Interviewer: The target is a KEOPS complex subunit from Candidatus Hadarchaeia: MIQGDEMRMHAKITCTYADEQVCKAVVAALVPDNLRVPRGLRVSTIRDGKRAVTEVQLDGRVETLLATIDDVLACTLAAESML

The starting binder is an antibody Fv: VH: EVQLVESGGGLVQPGGSLRLSCAASGFTFSNFYMNWVRQAPGKGLEWVGEINNFGDEVTTHYAESVKGRFTISRDDSKNSLYLQMNSLKTEDTAVYYCAREKPGLGGSGGGDYGMDPWGQGTTVTVSS VL: DIVMTQTPLSLSVTPGQPASISCKSSQSLNFLGVYNGLNWVLQKPGQSPQRLIYEASNRDSGVPDRFSGSGSGTDFTLKISRVEAEDVGVYYCMQNYSPPTFGQGTKLEIK

Backbone model:
């Protein structure tokens, strides 16, 4: 029985850029990585003007959430360094 | 004694429709994701789709071969999973299984992931 | 989609002898060091599928210890240390990412 033990975790990462074209490039670089997540994990990245908004939803362990957040941040830094 | 029992299979002509049911018992149905998997005669297993109740929202995903023609739904008050199949083709002929899946990577009730258990299956034959 | 490739597709084994089945994925099934998406499923003749192993190496309850799974990344192996008559059937590897996909199956027979 897993009723009452169910944990849903949500994280939101917003990166704001001075230039909308930079934001578009960052979002485009993140989208392919978001497509290869395990079942029970949702990761989406969208652009809202100059903001790149990544949402992470997980039924799972905190360790997995933290690893996912670390990965999103690493990918964001990599995308930024290529601009 | 976790049980999944499919029903509603039968013979239907191409272009027809059929609705499959999966009755669940022995567990709290609303806490689990559900899958449909099919097996054509003499062939291997093919995932058809899923319905996930993640938090307050319900999402569905489908294999490309059935997208737009099949619809998965669930009624948690009746411990039931459904597969509405429209515009049936001869290549949809198969035994259809429902399978339970624990939510998340480390969700409640242990750490085991994947489809377990599977139902007994119901046979759909699409033939002129 | 992640393609799962099993070898061999058919295996004939003398009772009491070992068996080994390989499964390769087109992409790594390791997720950030915290999850492995590989399952092994057995379908005995005339029966529905049943899961044997999850996360590459964890036996389900009731699965005999002669079954063992190993591997990581893209290469996985199911071993049966001593094949018995009740082990006949088709073994599938399966990955549990979206969308889930199965290997072609390996038919195990007694010779």
């Amino acid at each position: 029985m897993i009723q009452g033990d169910e944990m849903r975790m949500h994280a939101k990462i917003t990166c704001t850029y001075a230039d909308e074209q930079v934001c578009k490039a960052v979002v485009a670089a993140l989208v392919p990585d978001n497509l290869r997540v395990p079942r029970g994990l949702r990761v989406s990245t969208i652009r809202d003007g100059k903001r790149a908004v990544t949402e992470v939803q997980l039924d799972g362990r905190v360790e997995t959430l933290l690893a996912t957040i670390d990965d999103v941040l690493a990918c964001t830094l990599a995308a930024e360094s290529m601009l | 004694e976790v049980q999944l029992v499919e029903s509603g299979g039968g013979l239907v002509q191409p272009g027809g429709s059929l609705r499959l049911s999966c009755a669940a018992s022995g567990f709290t149905f609303s806490n689990f994701y559900m899958n449909w998997v099919r097996q054509a005669p003499g062939k291997g297993l093919e995932w058809v789709g899923e319905i996930n109740n993640f938090g307050d929202e319900v999402t569905t995903h489908y294999a490309e071969s059935v997208k737009g023609r099949f619809t998965i739904s669930r009624d948690d008050s009746k411990n039931s999973l459904y597969l509405q199949m429209n515009s049936l083709k001869t290549e949809d002929t198969a035994v259809y299984y429902c399978a339970r899946e624990k939510p998340g990577l480390g969700g409640s009730g242990g750490g085991d992931y994947g489809m377990d258990p599977w139902g007994q299956g119901t046979t759909v034959t699409v033939s002129s | 989609d992640i393609v799962m490739t099993q070898t061999p597709l058919s295996l004939s084994v003398t009772p009491g002898q070992p068996a080994s089945i390989s499964c390769k994925s087109s992409q790594s099934l390791n997720f950030l060091g915290v999850y492995n998406g590989l399952n092994w499923v057995l379908q005995k003749p005339g029966q529905s599928p049943q899961r044997l192993i999850y996360e590459a190496s964890n036996r389900d309850s009731g699965v005999p210890d002669r079954f063992s799974g190993s591997g990581s990344g893209t290469d996985f192996t199911l071993k049966i240390s001593r094949v018995e008559a009740e082990d006949v059937g088709v073994y599938y590897c399966m990955q549990n990412y979206s969308p889930p996909t199965f290997g072609q199956g390996t038919k195990l027979e007694i010779k």

Where do they meet?

Designer: All structures and binding effects here are computed, and none is measured. Binder residues carry HC or LC for heavy or light chain, and unprefixed residues are the target's. Numbering runs sequentially along each chain.

The site centres on the target loop from R36 to L41. Its R39 forms salt bridges with HC E50 and HC E101, while LC aromatic rings cover V37 and P38. LC L32 and LC V34 rest on the helix spanning E63 to D71, and HC E57 pairs with R42.

Interviewer: What does S to M at HC position 108 do? The serine grazes I2, D5, E6 and M7.

Designer: Predicted affinity holds level, so the parent sequence, the best design so far, stays. Methionine only skims R61 and E63, probably burying too little surface to matter.

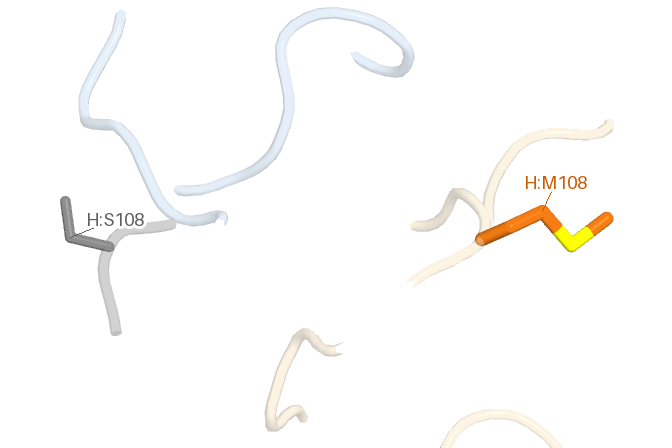
S to M at HC position 108, with the old side chain gray and the new orange; target residues, blue in close-ups, are too distant to appear. In every panel, a dashed line is a polar contact in that particular model; the discussion ignores those that don't recur across predictions.

Interviewer: Take Y to G at LC position 35 with Y to F at LC position 97. Both tyrosines touch P38, and the latter also V37.

Designer: The mutant performs about the same in silico and is not kept. Glycine loses contact, while phenylalanine covers R36, V37 and P38. LC hydrogen bonds to R61 and R39 disappear, but new HC polar contacts with R8, E6 and R39 may compensate.

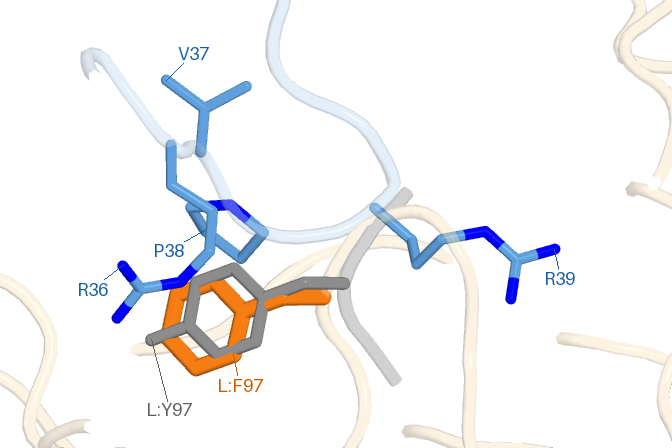
Y to F at LC position 97, beside target R36 through R39.

Interviewer: And E to L at HC position 101, with F to P at LC position 31? The glutamate pairs with R39, and the ring lies against V37, P38 and L41.

Designer: Predicted affinity falls sharply, and no reliable binding arrangement emerges. Losing either the charge pair or the ring could be responsible.

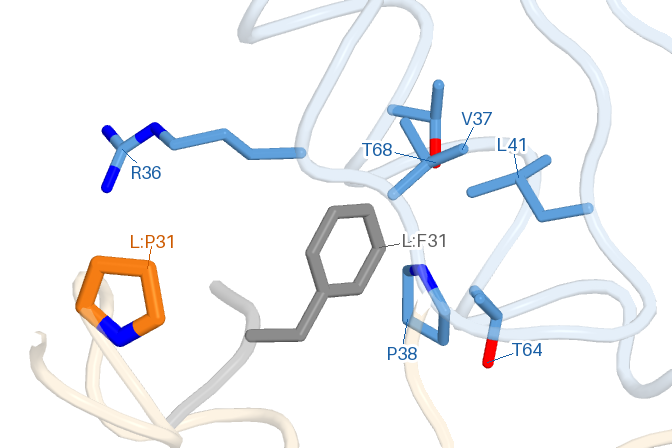
F to P at LC position 31, overlaid on the parent pose near target V37, P38 and L41.

Interviewer: What about just F to L at LC position 31, replacing that same ring?

Designer: It is predicted to bind much worse, with no dependable pose. Leucine is hydrophobic too, so the loop seems to need a broad, flat ring against it.

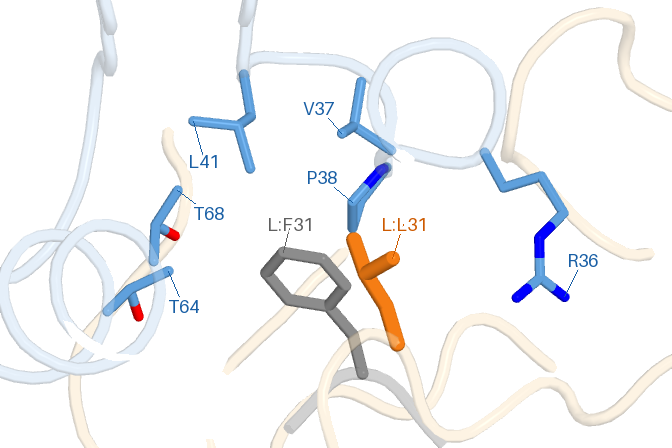
F to L at LC position 31, overlaid on the parent pose near target V37, P38 and L41.

Interviewer: Consider G to S at HC position 106 with Y to I at LC position 35. The glycine brushes D59, G60 and R61, and the tyrosine meets P38.

Designer: This mutant underperforms in silico, and its placement is uncertain. Serine may restrict the loop, or branched isoleucine may fit poorly, but their effects cannot be separated.

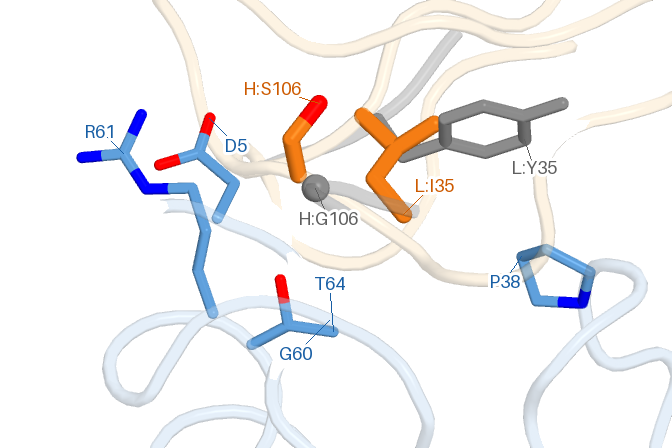
G to S at HC position 106 and Y to I at LC position 35, near target P38, G60 and R61.

Interviewer: How does F to T at LC position 31 fare, where the ring covers V37, P38 and L41?

Designer: Predicted affinity falls steeply, leaving no trustworthy pose. Small, polar threonine probably cannot cover that nonpolar patch.

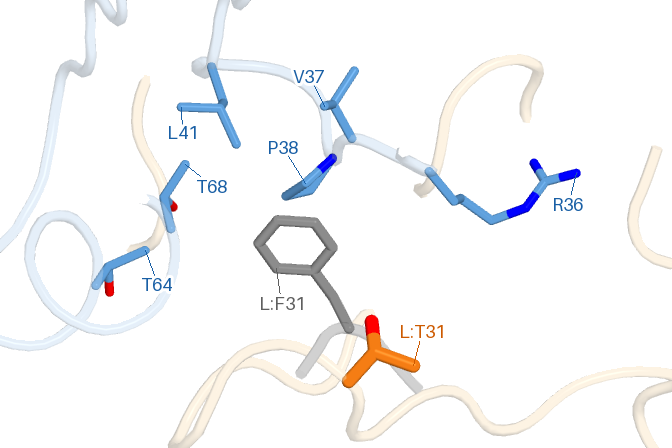
F to T at LC position 31, facing target V37, P38 and L41.

Interviewer: And N to T at LC position 96? The asparagine hydrogen-bonds to R39.

Designer: Predicted affinity rises, and this becomes the parent sequence. Threonine hardly reaches R39, but neighbouring LC Y97 gains hydrogen bonds to the backbones of R36 and R39. A closer fit along the loop may outweigh the bonds lost, including those from HC N35 to R39 and LC Q27 to R36.

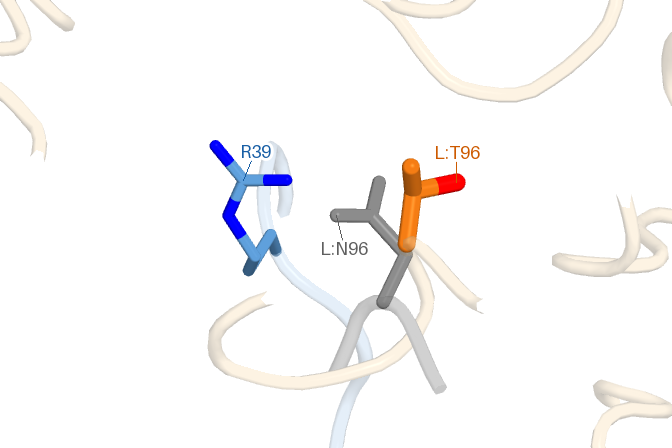
N to T at LC position 96, beside target R39.

Interviewer: In that background, what does F to L at LC position 31 do? The ring now touches P38, L41 and T64.

Designer: The mutant again underperforms badly in silico and cannot be placed with confidence. The preference for a ring apparently persists.

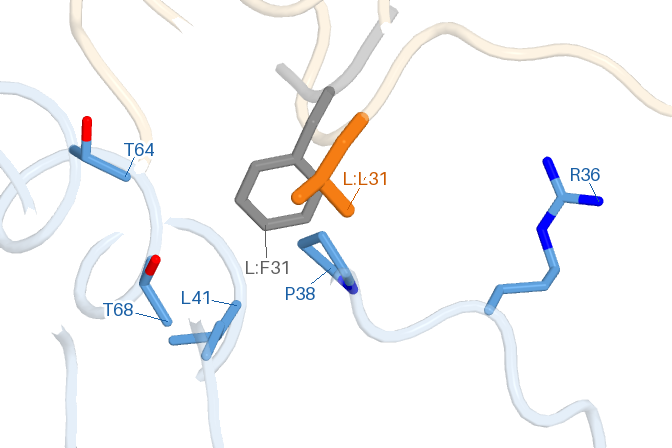
F to L at LC position 31, near target P38, L41 and T64.

Interviewer: What of G to H at HC position 114 with M to T at HC position 115? Neither old residue keeps contact with the target.

Designer: The mutant is predicted to bind better, and both replacements join the parent sequence. Neither new residue holds the target, but LC E55 gains a salt bridge with R61. An indirect change in loop shape is plausible, though neither replacement can take individual credit.

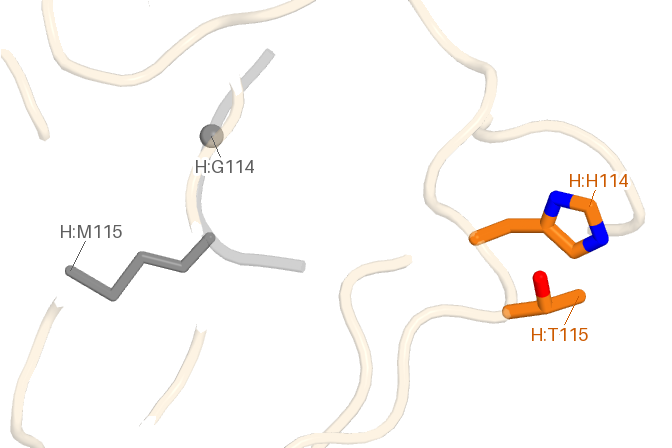
G to H at HC position 114 and M to T at HC position 115, with no target residue near enough to draw.

Interviewer: And Y to F at LC position 97 alone? The tyrosine lies along R36, V37 and P38, and bonds to the R36 and R39 backbones.

Designer: Predicted affinity falls. Phenylalanine preserves the packing, but both hydrogen bonds go, suggesting that the hydroxyl anchors this segment. The starting design lacks those bonds, which may explain why the earlier paired replacement is tolerated.

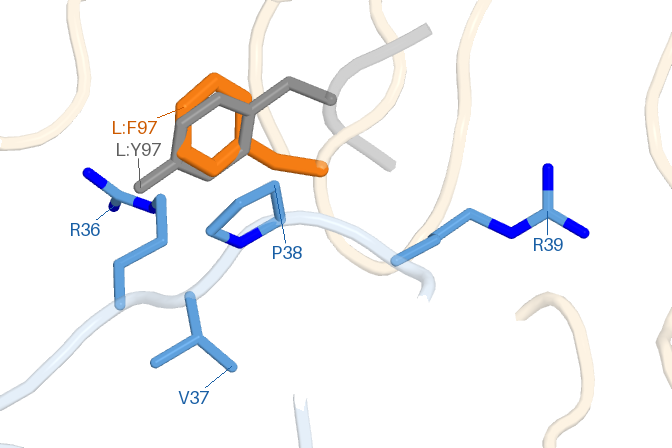
Y to F at LC position 97, along target R36 through R39.

Interviewer: Take E to A at HC position 50 with F to H at HC position 54. The glutamate pairs with R39, and the phenylalanine leans on R8.

Designer: That is predicted to bind far worse. Alanine scarcely meets R39, histidine rests against R42, and LC Y97 loses its bonds to the target backbone. The missing salt bridge is a likely cause, though histidine may contribute.

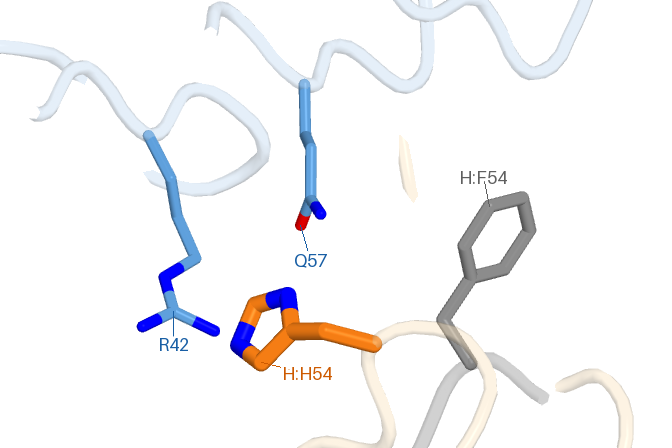
F to H at HC position 54, near target R42 and Q57.

Interviewer: What about F to Y at LC position 31? Here the ring contacts V37, P38, L41 and T64.

Designer: It outperforms the parent sequence in silico and is carried forward. Tyrosine keeps those contacts and adds a hydrogen bond to T68, while LC Q27 regains its bond to R36. The patch seems to suit a ring whose polar tip reaches the helix.

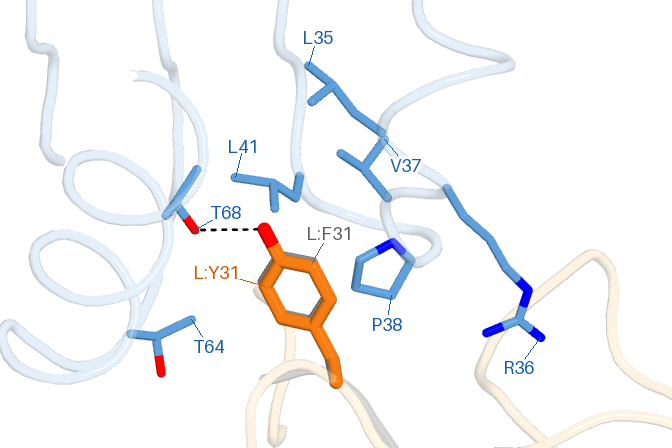
F to Y at LC position 31, among target V37, P38, L41, T64 and T68.

Interviewer: And N to T at HC position 31, where asparagine just brushes I2?

Designer: Predicted affinity is essentially unchanged, so asparagine stays. Threonine makes no lasting contact, as seems reasonable at the rim of the site.

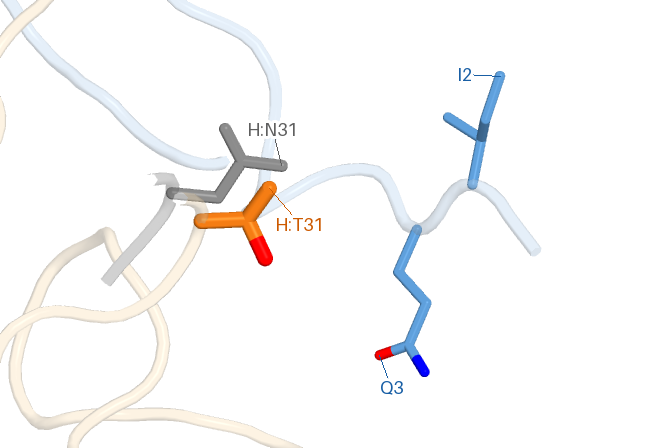
N to T at HC position 31, near target I2 and Q3.

Interviewer: Consider V to R at LC position 34 with Y to D at LC position 97. Valine sits against E63, T64 and A67, its backbone bonding to R61. Tyrosine grips the stretch from R36 to R39.

Designer: There is a large fall in predicted affinity, with no credible pose. Arginine may crowd the helix, and aspartate cannot supply a ring's packing. Either could outweigh any attraction to nearby opposite charges.

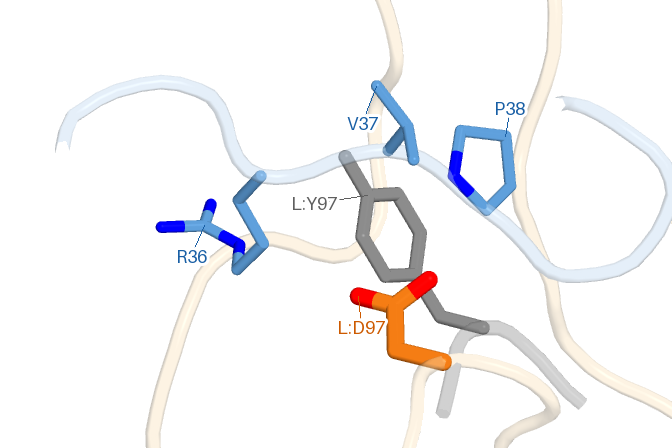
Y to D at LC position 97, beside target R36, V37 and P38.

Interviewer: How about Y to T at HC position 113? That tyrosine has no stable target contact.

Designer: The mutant roughly matches the parent sequence in silico and is set aside. Threonine also stays clear of the target, which probably explains it.

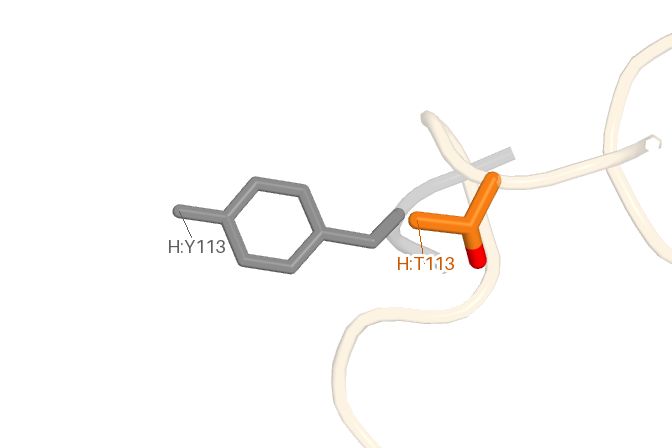
Y to T at HC position 113, with no target residue within drawing range.

Interviewer: And P to T at HC position 103 with Y to D at HC position 113? Proline lightly touches E6 and D59, while tyrosine remains unengaged.

Designer: It is predicted to bind about equally well, and neither replacement is kept. Threonine presses against E6 and hydrogen-bonds to it, while aspartate finds no target partner. The new bond may merely offset the loss of proline's rigidity.

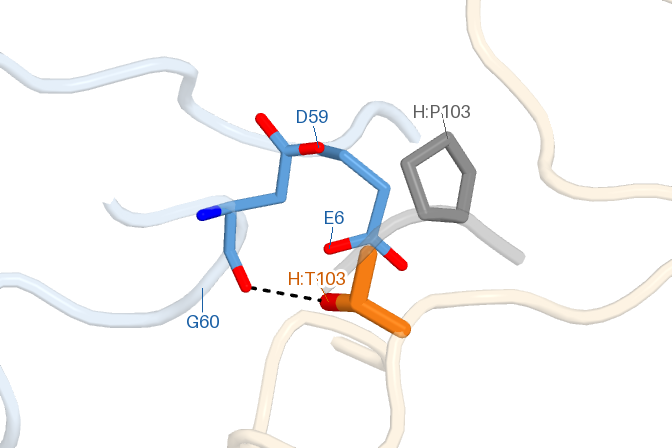
P to T at HC position 103, near target E6, D59 and G60.

Interviewer: What does E to Q at LC position 55 do? The glutamate forms a salt bridge with R61.

Designer: Predicted affinity falls, so glutamate stays. Glutamine loses touch with the target, and LC Q27 and LC Y97 each lose a hydrogen bond to R36. Since the side chains are similar in size, charge probably makes the difference.

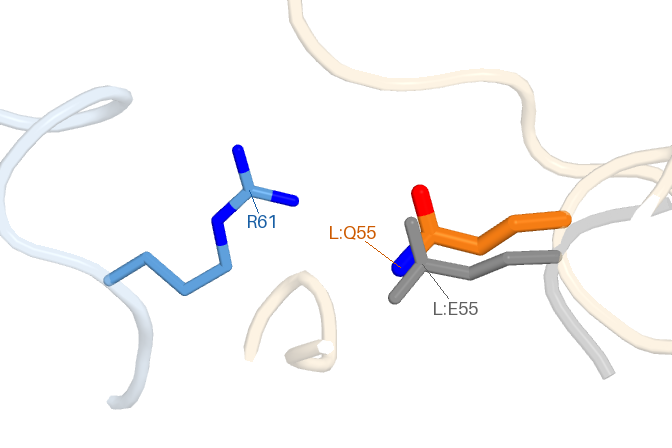
E to Q at LC position 55, beside target R61.

Interviewer: Which design is best overall?

Designer: The one carrying LC T96, HC H114, HC T115 and LC Y31: VH: EVQLVESGGGLVQPGGSLRLSCAASGFTFSNFYMNWVRQAPGKGLEWVGEINNFGDEVTTHYAESVKGRFTISRDDSKNSLYLQMNSLKTEDTAVYYCAREKPGLGGSGGGDYHTDPWGQGTTVTVSS VL: DIVMTQTPLSLSVTPGQPASISCKSSQSLNYLGVYNGLNWVLQKPGQSPQRLIYEASNRDSGVPDRFSGSGSGTDFTLKISRVEAEDVGVYYCMQTYSPPTFGQGTKLEIK

It is predicted to bind far better than the start, with moderate confidence in the modelled interface.

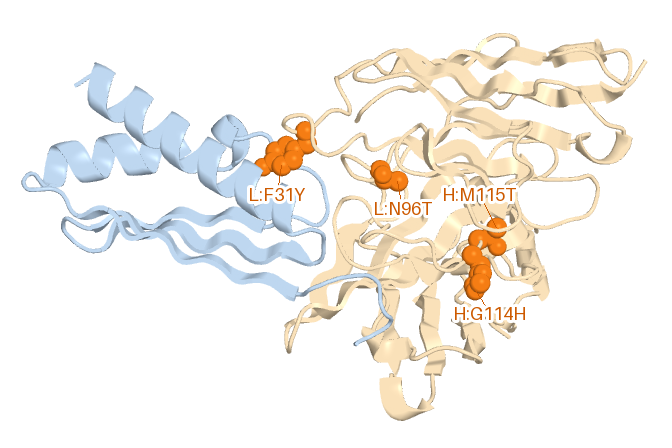
The final complex, with the target pale blue, the binder pale orange and side chains that differ from the start as orange spheres.

Interviewer: What does this target want from a binder?

Designer: The predictions favor aromatic rings around V37 and P38, especially tyrosines at LC positions 31 and 97, whose hydroxyls can reach T68 and R36. They also favor acidic partners for the target's arginines: HC E50 and HC E101 for R39, and LC E55 for R61, although only the last is tested alone. Threonine is preferred over asparagine at LC position 96, and HC H114 with HC T115 helps as a pair. The replacements at HC positions 31, 103, 108 and 113 make little difference.

The predictions argue against a nonaromatic residue at LC position 31, removing the LC Y97 hydroxyl once it is bonded, and neutralizing those acids. They also disfavor charging LC positions 34 and 97 together, where a compact hydrophobic side chain and a ring fit the modelled surface.